Side-chain swaps in a nanobody against a sequestosome-1-like protein

The target is sequestosome-1-like isoform X2 from Syngnathinae, possibly a single domain of it: MVARRISLKMVVKAYLLAEDEAVKEIHKFPFVCEEEWDAPTTVYELRQTISMRFFDEEDTAFEMFYRDGEGNLVAISSYEDLMMGVACMKDDLFLVDIKGTVIEDHF

The starting binder is a nanobody (VHH) of 117 residues: EVQLVESGGGLVQTGGSLRLSCTASGSISSFFIIGWYRQVPGTQYELVAGIFSSGFINYEDSVKGRFTISRDNAKNTLYLQMNSLKPEDTGMYYCAGILKATAESSWGQGTQVTVSS

Predicted starting complex, target first:
């Protein structure tokens, strides 16, 4: 019997924010949010996609947030956090704010 | 735990209509998302239409314009109005959602929809 698993297709629009919350960069990409099973988490997959799109490298340091109904930045670190953010979506567009770590040049 | 019970399935000719109902034992607001999934036995479950707690609605491309999902929160009931039915719409239709309390899915028993040519 095929296991029953909910999956959701969406478009992620991610905004890289400066410290003053000004938007530095925007990327928009399709994403499939799958119910967690016994495989790598959907949050990890989202992180890697964002990491590659903004920083052209896997496993970079940054924080992900969604905005709640009052406009507050709410962290996305768990599947439950992600699902709370998905519940705030407009249409099929999932809005994610990113606060990245400054990458220092080492000479 | 929130139980989901579907009804409204049946046999209909191509071009016909059916309305599915899904009654929850608790509040529909107990779900991040709740919707309709369908399966032809031996295949994967396919999202048909889902409604998020925010009210946002997502449809599978093949049903857009023909199917309408709706909810009545006072009756804890989810509906799927299916118009212009095609033989390809034949399958077992399940009401399912992701519970806020556990982040786990809850599934109904299914209701059969058969569309004859």
């Amino acid at each position: 019997m095929v296991a029953r698993r909910i999956s959701l297709k969406m478009v992620v629009k991610a905004y890289l924010l400066a410290e003053d919350e000004a938007v530095k960069e925007i990327h928009k990409f399709p994403f499939v949010c799958e119910e967690e099973w016994d495989a790598p988490t959907t949050v990890y997959e989202l992180r890697q996609t964002i990491s590659m799109r903004f920083f052209d490298e896997e496993d970079t340091a940054f924080e992900m947030f969604y905005r709640d109904g009052e406009g507050n930045l709410v962290a996305i670190s768990s599947y439950e956090d992600l699902m709370m953010g998905v519940a705030c979506m407009k249409d099929d567009l999932f809005l994610v704010d990113i606060k990245g770590t400054v990458i220092e040049d080492h000479f | 735990e929130v139980q989901l019970v579907e009804s409204g399935g049946g046999l209909v000719q191509t071009g016909g209509s059916l309305r599915l109902s899904c009654t929850a034992s608790g509040s529909i607001s107990s779900f991040f998302i709740i919707g309709w999934y369908r399966q032809v036995p031996g295949t994967q479950y396919e999202l048909v239409a889902g409604i998020f707690s925010s009210g946002f609605i997502n449809y599978e491309d093949s049903v857009k314009g023909r199917f309408t999902i709706s909810r009545d929160n006072a009756k804890n009931t989810l509906y799927l109005q299916m118009n212009s039915l095609k033989p390809e719409d034949t399958g077992m239709y399940y009401c399912a959602g992701i519970l806020k309390a556990t982040a786990e899915s809850s599934w109904g028993q299914g209701t059969q929809v058969t569309v004859s040519s």

The site on the target includes a largely hydrophobic helical stretch from Y79 to C88, followed by a loop carrying M89, K90, D91 and D92. It also takes in loop residues R4 to I6, strand residues L8 and K9, and a loop bearing E35 and W37. Numbering is sequential along each chain, with no antibody scheme applied.

All structures and binding effects here are computational predictions, with no experimental measurement behind them. Each candidate carries swaps made in the baseline, the best nanobody so far, and is compared with it.

What does K100Y in CDR3 do? The swap is predicted to be harmless but no improvement, so the baseline keeps K100. The lysine has no lasting contact with the target, whereas tyrosine rests against target M84. That added contact brings no evident benefit.

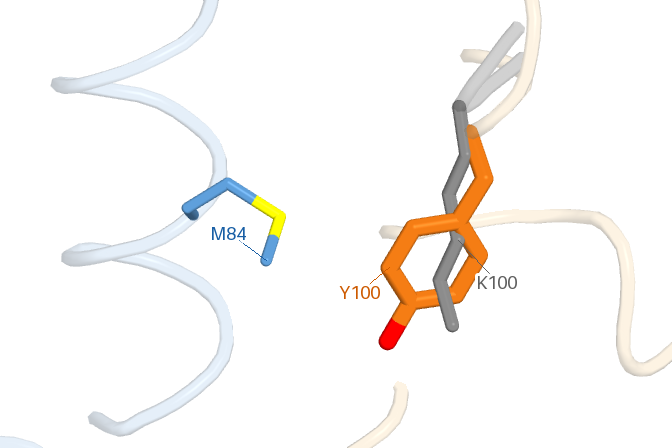
K100Y beside target M84, with the old side chain in gray, the new one in orange and the target in blue. In every panel, a dashed line is a polar contact in that particular model; the text goes by what most predictions agree on, which may be fewer bonds.

How do F56L in CDR2 and A96I in CDR3 fare together? The candidate ranks worse and is dropped. In the baseline, F56 lies against target D91 and D92, and A96 grazes target I6. The candidate cannot be placed reliably on the target, so its contacts cannot show which swap is responsible.

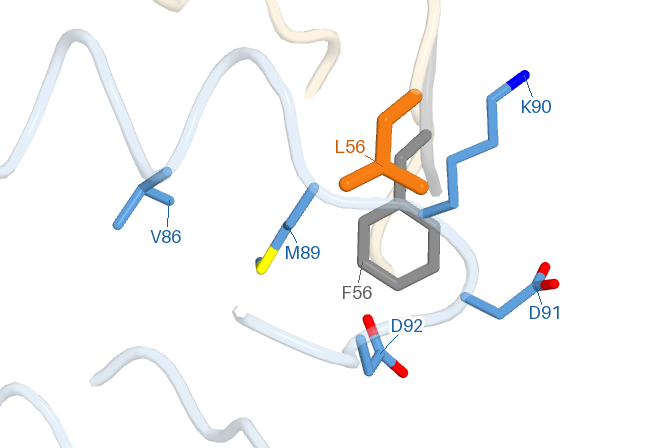
F56L with target V86 and M89 to D92.

What about F56N with S105Y in CDR3? Predicted binding is weaker, and neither is kept. The swaps remove the ring that covers target D91 and D92, along with a serine that touches target I6 and hydrogen-bonds to E35. Either loss could matter, but the new binding geometry is too uncertain to tell.

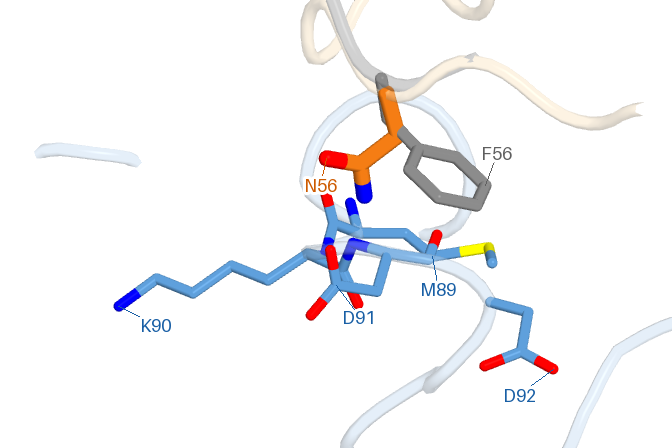
F56N, laid onto the earlier design's pose, with target M89 to D92.

What comes of S54Y in CDR2 with G97E and A103D in CDR3? The trio is predicted to be harmful, leaving the baseline unchanged. S54 only brushes target A87 and M89, G97 skims target I6, and A103 sits against target Y79. Larger or charged groups may fit these places poorly, though there is no dependable model of the new complex to confirm it.

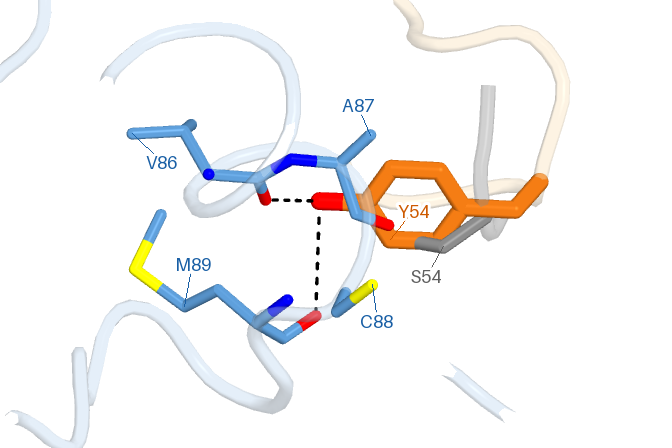
S54Y with target V86 to M89.

Does F56Y alone make a difference? It is expected to enhance affinity, and it enters the baseline. Tyrosine preserves the packing against target D91 and D92, extends it to K90 and hydrogen-bonds to the D92 backbone. A ring with a polar tip plausibly suits this charged loop. Nearby, binder S54 gains a backbone hydrogen bond with target A87 and contact with C88, while binder F52 loses target L8.

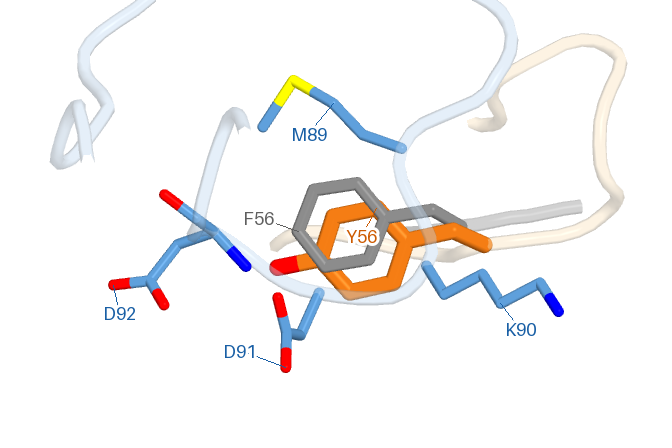
F56Y with target M89 to D92.

What happens with N58A in CDR2 and A96G in CDR3? This candidate scores far below the baseline and is discarded. N58 makes only glancing contact with target K9, as A96 does with target I6. Such light contacts do not explain so large a drop, and the candidate has no trustworthy placement to examine.

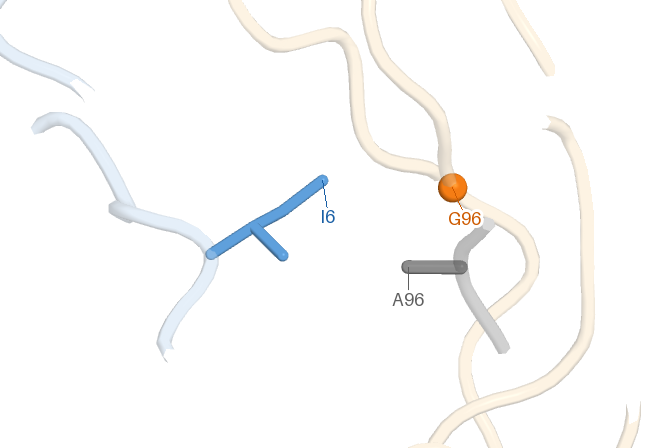
A96G with target I6.

How does CDR2 respond to Y56R and N58R? Predicted binding is stronger, and both swaps are carried forward. R56 gives up the tyrosine's contacts with target D91 and D92, lying against C88 and K90 and hydrogen-bonding to the C88 backbone. R58 reaches further than asparagine, hydrogen-bonding to the backbone of target K9 and forming a salt bridge with D92. That charge pairing is a plausible source of the gain, but neither swap is tested alone.

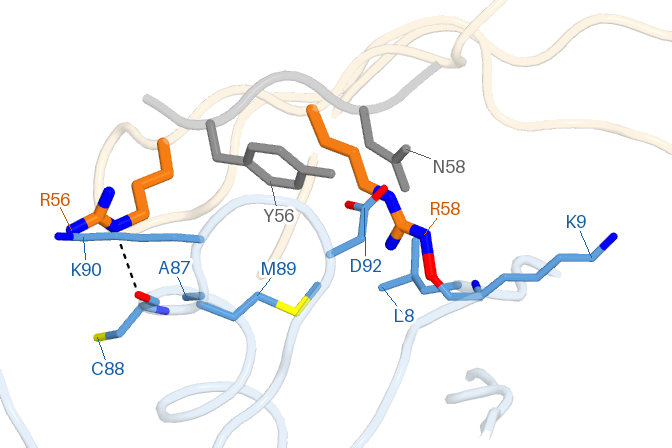
Y56R and N58R with target residues including K9, C88, K90 and D92.

What does reversing a CDR3 charge with E104R do? It is predicted to be helpful, and R104 joins the baseline. Both side chains lean on target W37, and binder F32 loses contact with target M84, so packing does not account for the gain. Target E35, E36 and D38 make this loop acidic, which suggests that a positive neighbor suits it better than a negative one.

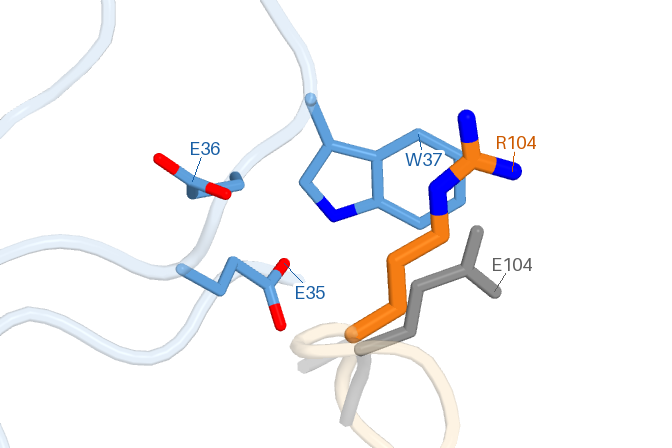
E104R with target E35, E36 and W37.

How does F32V in CDR1 compare? It ranks worse, so F32 stays. Phenylalanine spans target Y79, E80 and M83, while the smaller valine meets M83, V86 and A87 further along the helix. Other contacts shift both ways: binder R56 gains a salt bridge with target D92, for example, and binder S54 loses a hydrogen bond to target A87. In this setting the trade appears unfavorable.

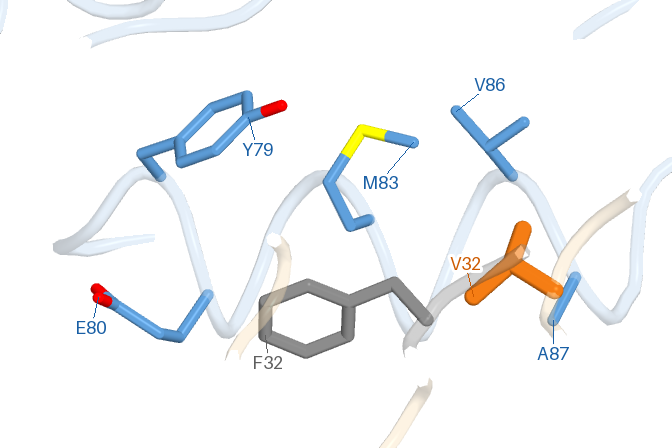
F32V with target Y79, E80, M83, V86 and A87.

What is the effect of R104Y? The swap is expected to reduce affinity and is not kept. Tyrosine retains the contact with target W37, adds one with E36 and hydrogen-bonds to the W37 backbone. Its lower rank despite those additions supports the idea that positive charge matters more here than extra packing.

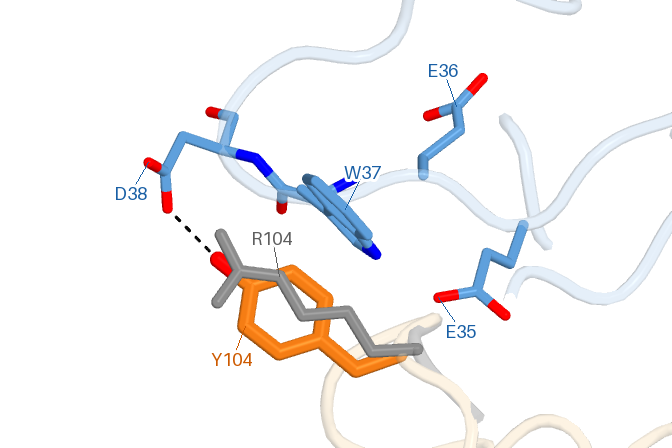
R104Y with target E35 to D38.

What if F32V, R56Y and K100M come together? The candidate scores above the baseline and replaces it. V32 again trades target Y79 and E80 for V86 and A87. R56, which by now hydrogen-bonds to the backbone of target M89, gives way to a tyrosine that lies along target K90 to D92 and hydrogen-bonds to D92. M100 makes a hydrophobic contact with target M84, where lysine has no stable partner. Binder S53 also gains contact with target A87.

Since F32V alone is predicted to be harmful, its companions may either outweigh it or change how it fits. The gain cannot be assigned to any one swap.

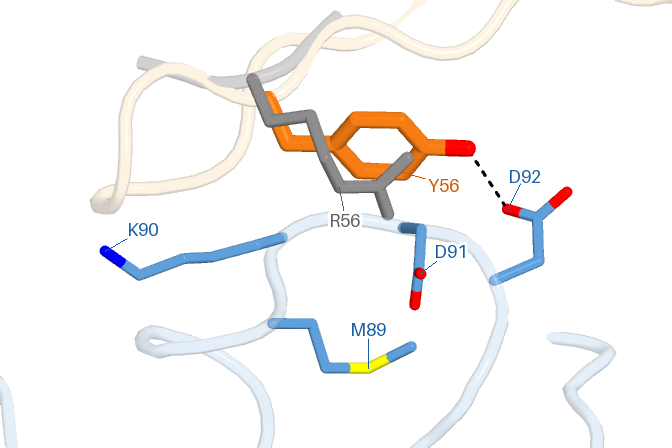
R56Y, with the old binder laid onto the new pose, beside target M89 to D92.

Where do V32L, R58K and A103L lead? Predicted binding is weaker, and the baseline stands. K58 keeps arginine's bonds to target K9 and D92. L32 holds on to target A87 but exchanges M83 and V86 for M84, while L103 loses alanine's backbone hydrogen bond to target Y79 and its contact with M83. Binder S53, I98 and M100 also lose helix contacts, so a poorer fit along the helix is a reasonable inference.

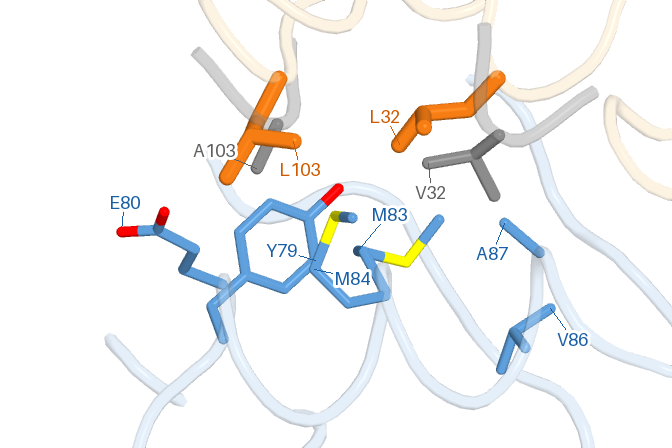
A103L and V32L with target Y79, E80, M83, M84, V86 and A87.

How does CDR3 take G97I with S105Y? The pair is predicted to be harmful and is set aside. I97 finds no consistent partner where glycine skims target I6. Y105 touches target I6 and E35 but lacks serine's hydrogen bonds to E35. Binder I98 comes away from target I6 and M83 as well. New backbone bonds from framework Y45 to target R5 and S7 apparently do not compensate.

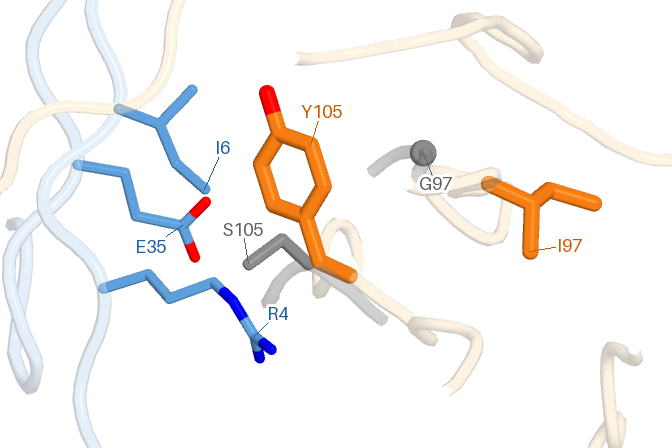
S105Y and G97I with target R4, I6 and E35.

What follows from R58G, G97L and I98W? The candidate ranks far worse and is rejected. G58 forfeits the hydrogen bond to target K9 and the salt bridge with D92, while L97, like glycine, hardly reaches target I6. W98 keeps target I6 and M83 and adds C33 to E35, but binder A103 loses its hydrogen bond to target Y79. Both the missing charge pair and the added bulk could contribute.

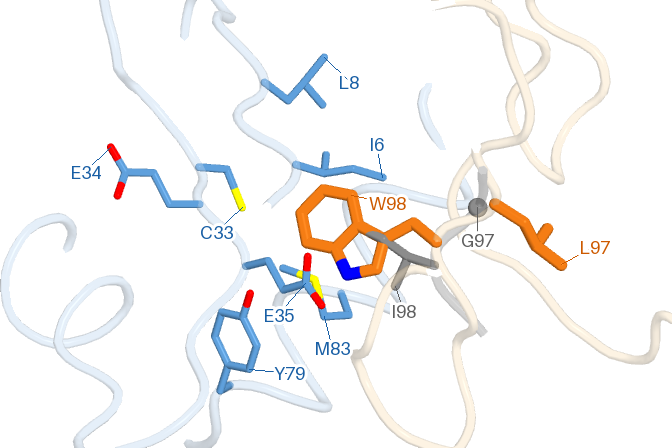
I98W and G97L with target residues including I6, C33 to E35 and M83.

And Y56R with R104L? Predicted binding is far weaker, so neither is adopted. R56 forms a salt bridge with target D92 and a hydrogen bond to the M89 backbone, but the tyrosine's packing is gone, and binder S53 and S54 lose contacts with target A87. L104 rests on target W37, where arginine only brushes E35 and W37. Losing the positive charge by that acidic loop may add to the disturbance in CDR2.

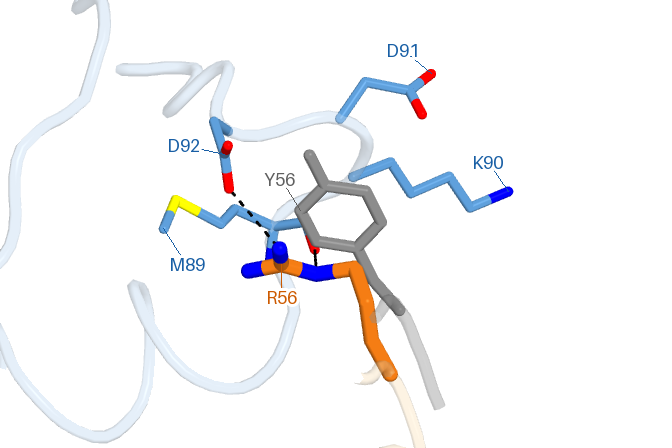
Y56R with target M89 to D92.

Do A101S and A103L in CDR3 change anything? They are predicted to be harmless, ranking about level with the baseline, which is retained. Position 101 has no persistent target contact with either side chain. L103 covers target Y79, E80 and M83 as alanine does, though without the backbone hydrogen bond, and binder V32 and I98 lose target M83. Leucine seems tolerable here without offering an advantage.

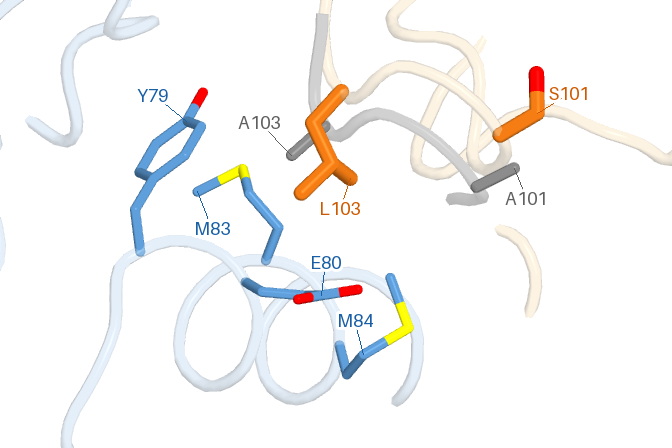
A103L and A101S with target Y79, E80, M83 and M84.

What does S105R do by itself? It is expected to reduce affinity, and S105 stays. Arginine still touches target I6 but replaces serine's hydrogen bonds to E35 with a salt bridge. Binder I33 loses target L8, binder I98 loses target I6, and binder A103 loses its bond to target Y79. As with tyrosine, a large side chain here probably unsettles its neighbors.

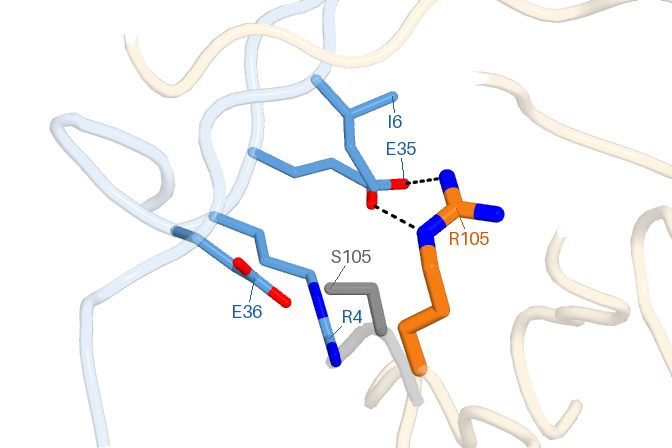
S105R with target R4, I6, E35 and E36.

Which design ranks best overall? The nanobody carrying F32V, F56Y, N58R, K100M and E104R does, with a confidently modelled interface and predicted binding far stronger than at the start.

Its sequence is: EVQLVESGGGLVQTGGSLRLSCTASGSISSFVIIGWYRQVPGTQYELVAGIFSSGYIRYEDSVKGRFTISRDNAKNTLYLQMNSLKPEDTGMYYCAGILMATARSSWGQGTQVTVSS

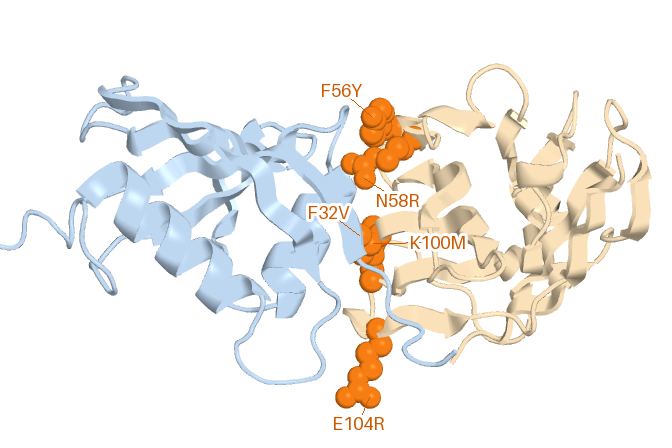
The whole final complex, with the target in pale blue, the binder in pale orange and side chains that differ from the start as orange spheres.

What does this target want from a binder? At the target's K90 to D92 loop, the predictions favor tyrosine at binder position 56, which supplies both packing and a hydrogen bond, and a long positive side chain at 58 that reaches target D92 and the K9 backbone. Beside the acidic loop around target W37, they favor arginine at 104. Single swaps support the choices at 56 and 104, while the case for 58 rests on combinations.

Along the target helix, the modelled interface relies on hydrophobic binder residues V32, F52, I98, M100 and A103, helped by S53 and S54, although valine at 32 comes out ahead only alongside other swaps. Binder I33 covers target L8, framework Y37, Y45 and W107 cover target R4 to I6, and the small, polar binder S105 hydrogen-bonds to target E35.

The predictions argue against bulk at 105 and against giving up the positive charge at 104. Less directly, they discourage enlarging G97, replacing A96 or shrinking 58 to alanine or glycine. They also suggest weighing any new contact against the neighboring contacts it displaces.